The surface this nanobody covers is made mostly of loops: an acidic stretch, a neighbouring run of polar and hydrophobic residues with a little helix in it, and the chain's last lysine. It belongs to an archaeal PRC-barrel domain-containing protein. All structures and binding outcomes here are computed, and none has been measured.

Target sequence: MAIFSNEIFGRDVVDSHNEKLGEIRDFVIDKLSGSVTQIVVKLEANLDPGMLPWEYHNGLLNIPIDDVSRISNRIHLRK

Starting nanobody: QVQLVESGGALVQPGGSLRLSCAASGFTLDYGIMRWYRQAPGKEREWVAGISLVYGIIKYEDSVKGRFTISRDDARNTVYLQMNSLKPEDTAVYYCAKSPRYTGPDEVDYWGQGTQVTVSS

A model of the two together, with the target as the first chain:
């Protein structure tokens, strides 16, 4: 099944324990392949990015698309 | 009921080593963050070390980096703090704590009772 990007932006991103990490704000697309390679997530203010396994810059996490397990009304991570 | 019990605190000479234990009961070490803190006489409690239980990410406060090592033993449901090259400035009551998620060091669900470490000749 497929989904339009405008339907996804702002959805909650949750970890494997269904706890909210933040909201999806963008996709990273490889210009050579056209593939989505990462999602960009606005991290919840009270979470410590230093204790998470993803790159962090200016309030935003870069999460590899391979770490997404499924998309529902929320974006579920494998971990 | 959740409980954290620290042990291993002792009086040691400068340059000595100690290993602290934090035995957890009422939950498993499978989510969130376990952190060690310390409180010296007349000072505020300060963060020392932390471990992300799912991701295995380890962080240390700058003054202990290279001297202290946090670790865990899931079979014993215990977190450790190995303290080497101890200095008088390390004298404090040491506490372990459980954070609810991947929150910063100011957000704590459960505290242990503390164990006294004294570094003195």
């Amino acid at each position: 099944m497929a989904i339009f990007s405008n339907e996804i932006f702002g959805r909650d991103v949750v970890d494997s324990h269904n706890e909210k990490l933040g909201e999806i704000r963008d996709f990273v697309i490889d210009k050579l392949s056209g593939s989505v390679t990462q999602i960009v997530v606005k991290l919840e203010a009270n979470l410590d990015p230093g204790m998470l396994p993803w790159e962090y810059h200016n309030g935003l996490l870069n999460i590899p698309i391979d770490d997404v397990s499924r998309i529902s009304n929320r974006i579920h991570l494998r971990k | 009921q959740v409980q954290l019990v620290e042990s291993g605190g002792a009086l040691v000479q400068p340059g000595g080593s100690l290993r602290l234990s934090c035995a957890a009961s009422g939950f498993t070490l499978d989510y969130g963050i376990m952190r060690w803190y310390r409180q010296a006489p007349g000072k505020e409690r300060e963060w020392v070390a932390g471990i992300s239980l799912v991701y295995g990410i380890i962080k240390y406060e700058d003054s202990v980096k290279g001297r202290f090592t946090i670790s865990r033993d899931d079979a014993r449901n215990t977190v450790y703090l190995q303290m080497n090259s101890l200095k008088p400035e390390d004298t404090a009551v040491y506490y372990c704590a459980k954070s609810p998620r991947y929150t910063g060091p100011d957000e704590v669900d459960y505290w242990g009772q503390g164990t006294q470490v004294t570094v003195s000749s």

In the starting model, the binder's CDR1 loop reaches target D15, H17 and E19. CDR2 lies over target G50 to W54 and K79, while CDR3 meets E19, N46, D48 and L52. Numbering is sequential along each chain, not by an antibody scheme. Every substitution is in the binder, and each mutant is compared with the template, the best design so far.

Problem: What does S52Y+R101M, spanning CDR2 and CDR3, do?

Solution: It ranks lower. Tyrosine rests on target M51 and L52 but lacks serine's hydrogen bond to the M51 backbone. Methionine gives up arginine's salt bridge with target E19 and its bond to the K20 backbone. Among other shifts, binder R35 loses its salt bridge with target D48. The lost polar contacts probably matter, though neither substitution is isolated.

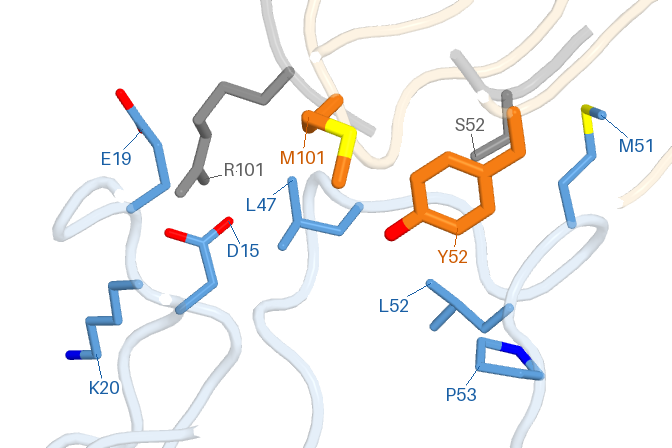
S52Y+R101M near target E19, K20, M51 and L52, with old side chains gray, new ones orange and target residues blue. Here and below, any dashes link polar atoms that lie close in one sampled model; the description keeps to bonds found in a majority of the models.

Problem: How does I57M+Y102F, in the same loops, compare?

Solution: The rank is about the same, so the template stays. Methionine covers target M51, L52 and P53 as isoleucine does. Phenylalanine keeps tyrosine's contact with target L52 and its backbone hydrogen bond with D48, suggesting that the hydroxyl adds little.

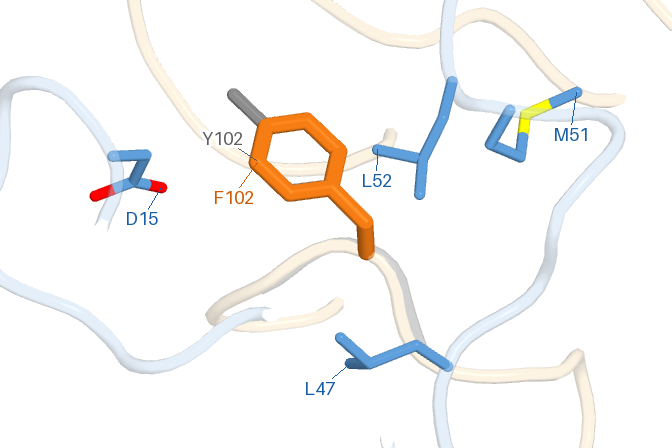
Y102F beside target D15, L47, M51 and L52.

Problem: What happens with Y31R in CDR1?

Solution: This mutant ranks lower. Tyrosine lies against target D15, H17 and E19 and hydrogen-bonds to D15. Arginine keeps H17 and forms a salt bridge with E19, but loses D15. Even on an acidic patch, a complementary charge apparently cannot replace a well-seated ring.

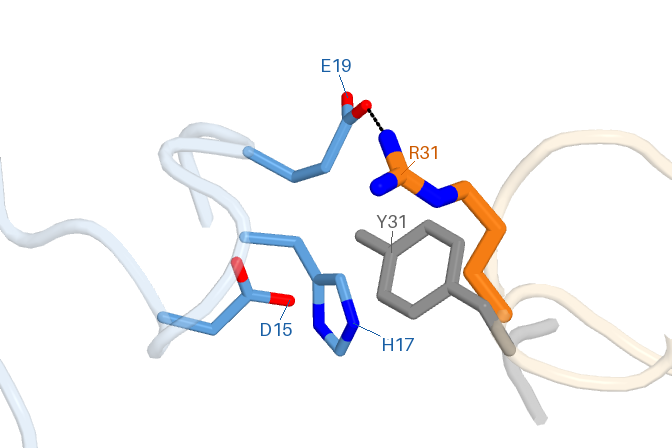
Y31R with target D15, H17 and E19.

Problem: Where does D106G in CDR3 rank?

Solution: It comes out about level and is not kept. Neither aspartate nor glycine makes lasting contact with the target, which may explain why removing the charge matters so little.

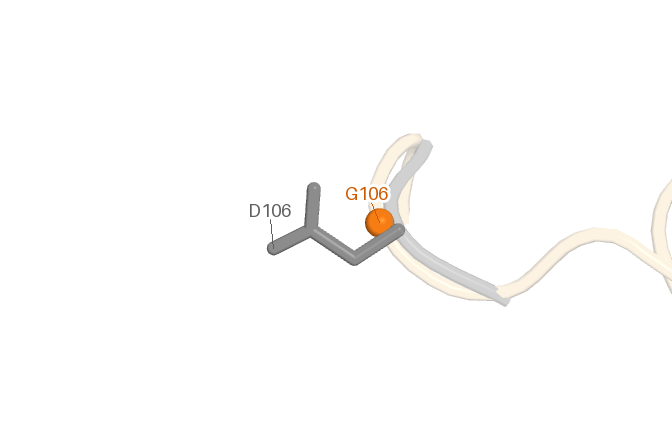
D106G, with no target residue close enough to draw.

Problem: What about E107Q, next door?

Solution: The ranking hardly moves, and the template stands. Glutamate hydrogen-bonds to target N46, whereas glutamine only grazes it, so that bond appears dispensable.

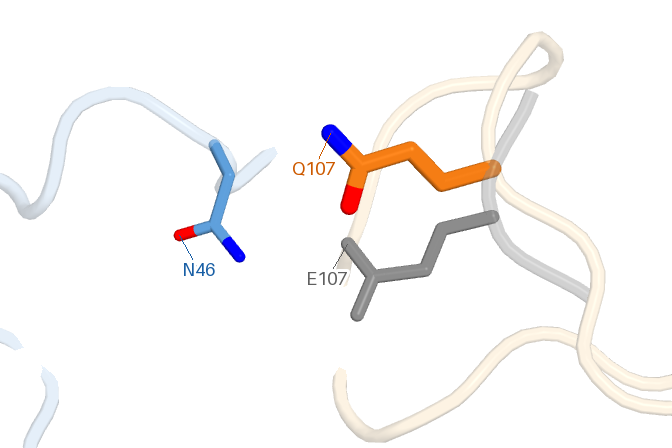
E107Q next to target N46.

Problem: How does I57F+Y102W fare?

Solution: It ranks far lower. F57 retains target M51 and P53 but loses L52. W102 keeps tyrosine's contacts, adds target L21 and L47, and hydrogen-bonds to D15. Both side chains are bulkier and may fit poorly, but their effects cannot be separated here. Extra contacts do not guarantee stronger predicted binding.

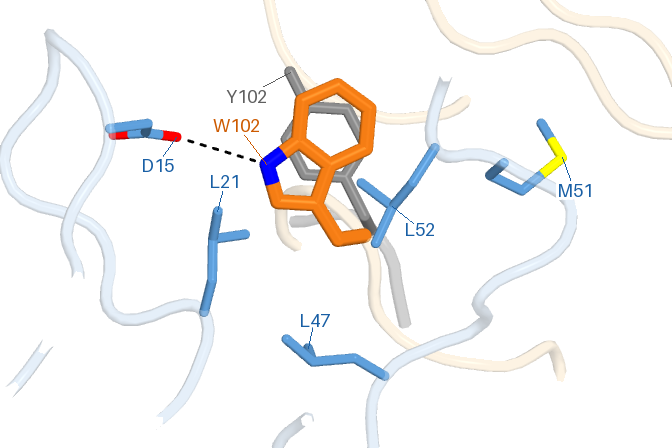
Y102W among target D15, L21, L47 and L52.

Problem: What is the effect of Y31D?

Solution: The design ranks lower. Aspartate holds none of tyrosine's contacts with target D15, H17 and E19, plausibly because it is short and faces like charges. Binder R101 and Y102 pick up D15, but binder S52 loses target M51 and Y55 loses target L52.

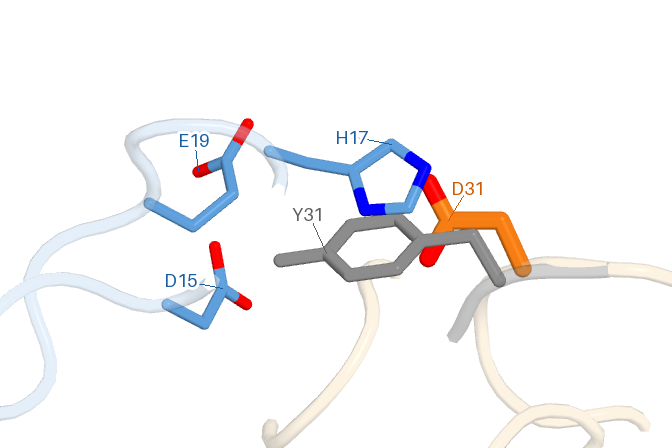
Y31D alongside target D15, H17 and E19.

Problem: What comes of Y31K+Y55L, across CDR1 and CDR2?

Solution: The pair ranks far lower. In the template, Y31 holds the acidic patch, while Y55 nestles against target L52, P53, W54 and K79 and bonds to the K79 backbone. The mutant cannot be placed reliably on the target, so its contacts are unknown. Removing both rings may leave too little to anchor it.

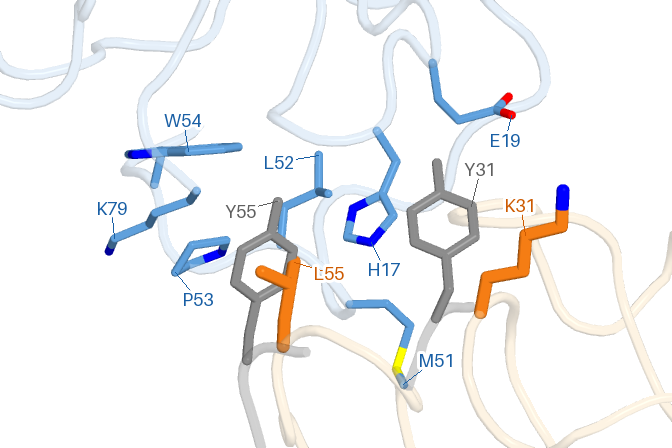
Y31K+Y55L with target H17, E19, P53, W54 and K79.

Problem: How does S52N+G104P, in CDR2 and CDR3, compare?

Solution: It ranks higher and becomes the template. Asparagine preserves the hydrogen bond to the backbone of target M51, though not serine's packing there. Proline, having no backbone NH, trades glycine's bond with target N46 for contact with D48. Binder V54 now reaches target K79, and Y102 reaches target L21. This wider packing may help, but neither substitution can claim the gain alone.

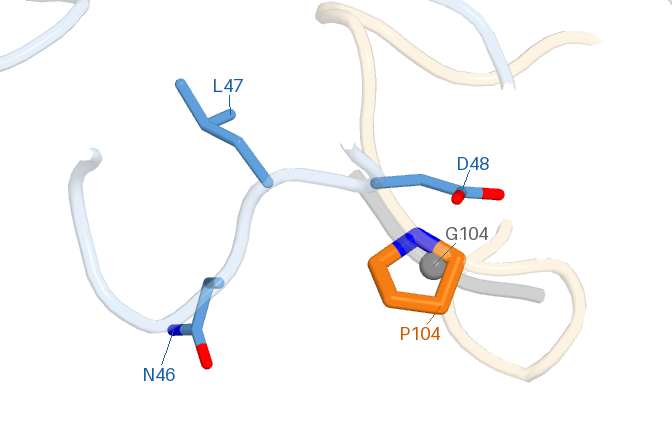
G104P beside target N46, L47 and D48.

Problem: What does I57V do in CDR2?

Solution: Valine ranks higher and is carried forward. It touches target M51, L52 and P53 just as isoleucine does, so the contacts do not explain the gain. Perhaps a branched side chain one carbon smaller sits more comfortably on this hydrophobic patch.

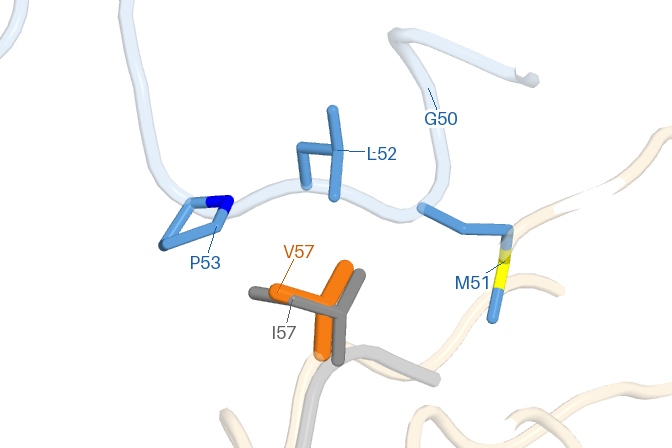
I57V against target G50, M51, L52 and P53.

Problem: Where does T103Q in CDR3 land?

Solution: It roughly ties with the template, and threonine stays. Both side chains merely brush target N46, L47 and D48, so the longer amide finds no new partner. Binder P104 loses contact with target L47 at no evident cost.

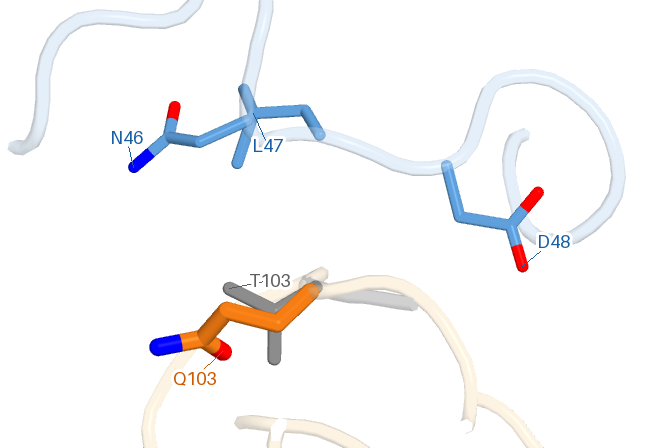
T103Q near target N46, L47 and D48.

Problem: What happens with N52I+R101Y?

Solution: This mutant ranks far lower. Isoleucine's side chain cannot reproduce asparagine's hydrogen bond to the target M51 backbone, and tyrosine cannot form arginine's salt bridge with target E19. Those losses are a likely cause, but the model gives no dependable arrangement of the complex to check.

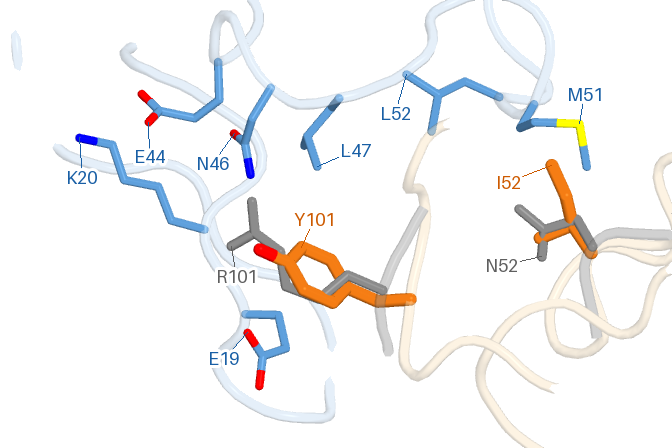
N52I+R101Y with target E19, K20, M51 and L52.

Problem: How does E107Q fare on the current template?

Solution: Again the rank is essentially unchanged, and glutamate stays. The hydrogen bond to target N46 fades to a glancing contact, supporting the idea that it contributes little.

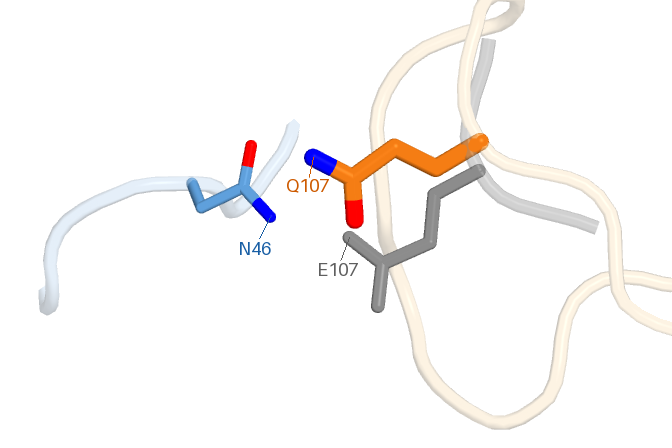
E107Q beside target N46.

Problem: What is the effect of Y102Q in CDR3?

Solution: Glutamine ranks lower. It keeps the backbone bond with target D48 and the contact with L52, but no longer meets L21. A flexible polar chain probably covers these leucines less well than an aromatic ring.

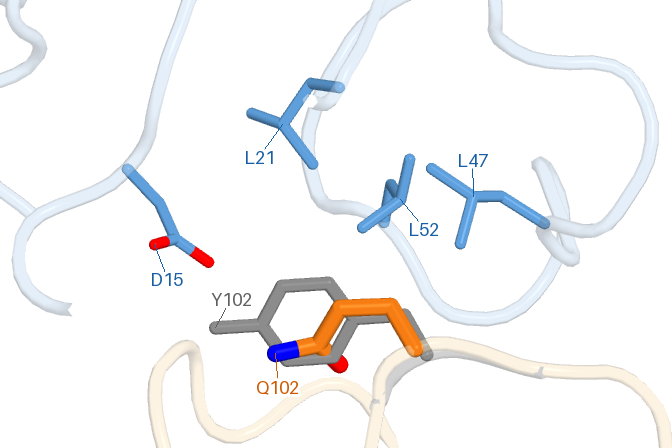
Y102Q among target D15, L21, L47 and L52.

Problem: What about Y55L+Y102H?

Solution: Together they rank far lower. Leucine still touches target P53, W54 and K79 but loses L52 and the K79 backbone bond. Histidine gains a hydrogen bond to target D15 while losing L21, and binder E107 loses its bond to target N46. Thinner coverage of the target's leucines may be responsible, through either substitution or both.

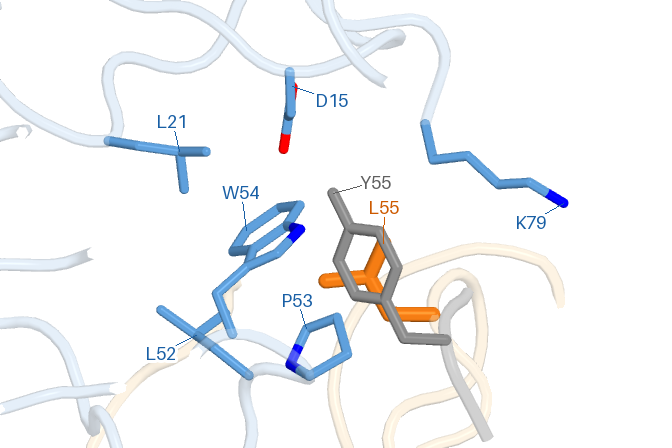
Y55L with target L52, P53, W54 and K79.

Problem: How does R101K compare?

Solution: It ranks about the same and is not adopted. Lysine maintains the salt bridge with target E19, although binder P104 slips off target N46. The positive charge seems to count for more than which side chain carries it.

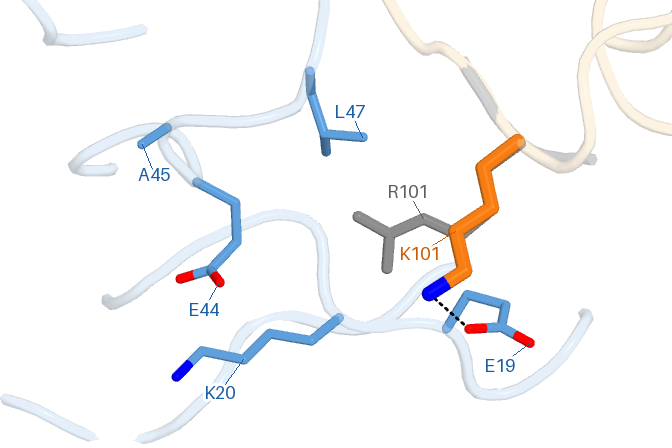
R101K near target E19, K20 and E44.

Problem: What comes of P100R+P104G, both in CDR3?

Solution: The pair ranks higher, making it the new template. Position 100 has no stable target contact as either proline or arginine. The restored G104 only skims target N46 and D48, where proline presses against N46, L47 and D48. The contacts do not account for the gain. A freer loop or extra positive charge near an acidic surface might contribute.

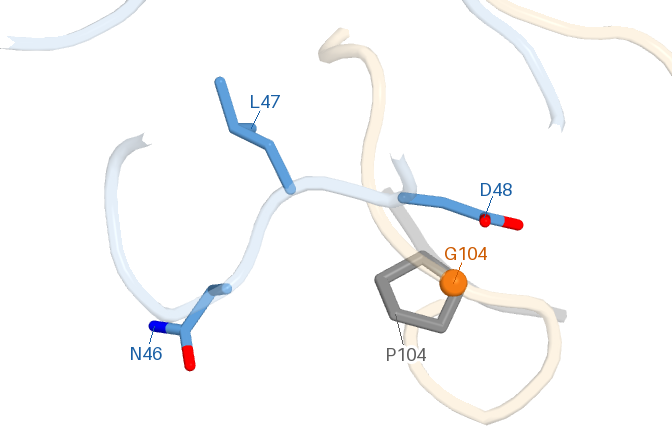
P104G alongside target N46, L47 and D48.

Problem: Where does V57F rank?

Solution: Far lower than the template. Phenylalanine meets target M51, L52 and P53 as valine does, but binder V54 loses target K79 and Y55 loses target L52, while R101 gains some contact with target E19. The ring probably displaces its CDR2 neighbours, which would also fit the I57F+Y102W result.

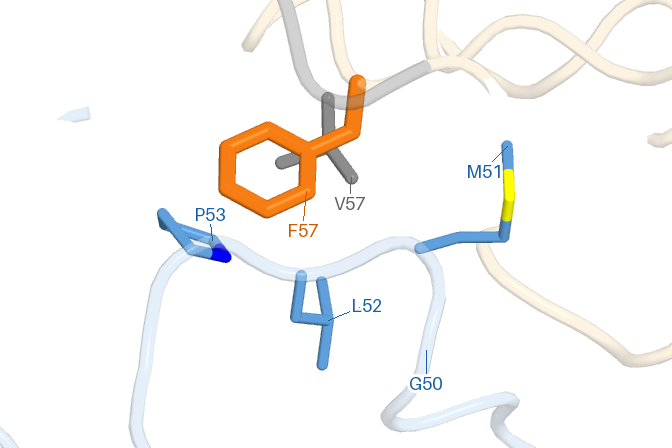
V57F against target G50, M51, L52 and P53.

The best design overall is S52N+I57V+P100R, with position 104 back at its original glycine. It ranks far higher than the start, and its interface is predicted with confidence.

Final sequence: QVQLVESGGALVQPGGSLRLSCAASGFTLDYGIMRWYRQAPGKEREWVAGINLVYGVIKYEDSVKGRFTISRDDARNTVYLQMNSLKPEDTAVYYCAKSRRYTGPDEVDYWGQGTQVTVSS

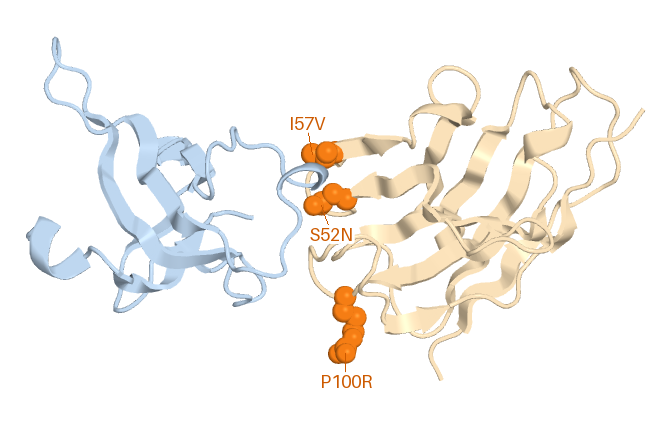
The whole final complex, with the target pale blue, the binder pale orange and the side chains of S52N+I57V+P100R as orange spheres.

For this target, the predictions favor aromatic residues at three binder positions: Y31 on target D15, H17 and E19; Y55 on target L52 to W54 and K79; and Y102 on target L21 and L52, where phenylalanine also appears acceptable. The case for Y55 is less direct, since it changes only in paired substitutions.

They also favor a compact hydrophobic residue at 57, with valine the best of those tried. Paired substitutions point to a small hydrogen-bonding side chain at 52, facing the target M51 backbone, and a positive charge at 101 opposite target E19, where arginine and lysine rank alike. Binder I33, R35, V54, K59 and T103 complete the modelled interface, and positions 103, 106 and 107 tolerate the changes tried.

The predictions disfavor a bulky ring at 57, a charged residue in place of Y31, glutamine at 102, and stripping the polar contacts from 52 and 101 together.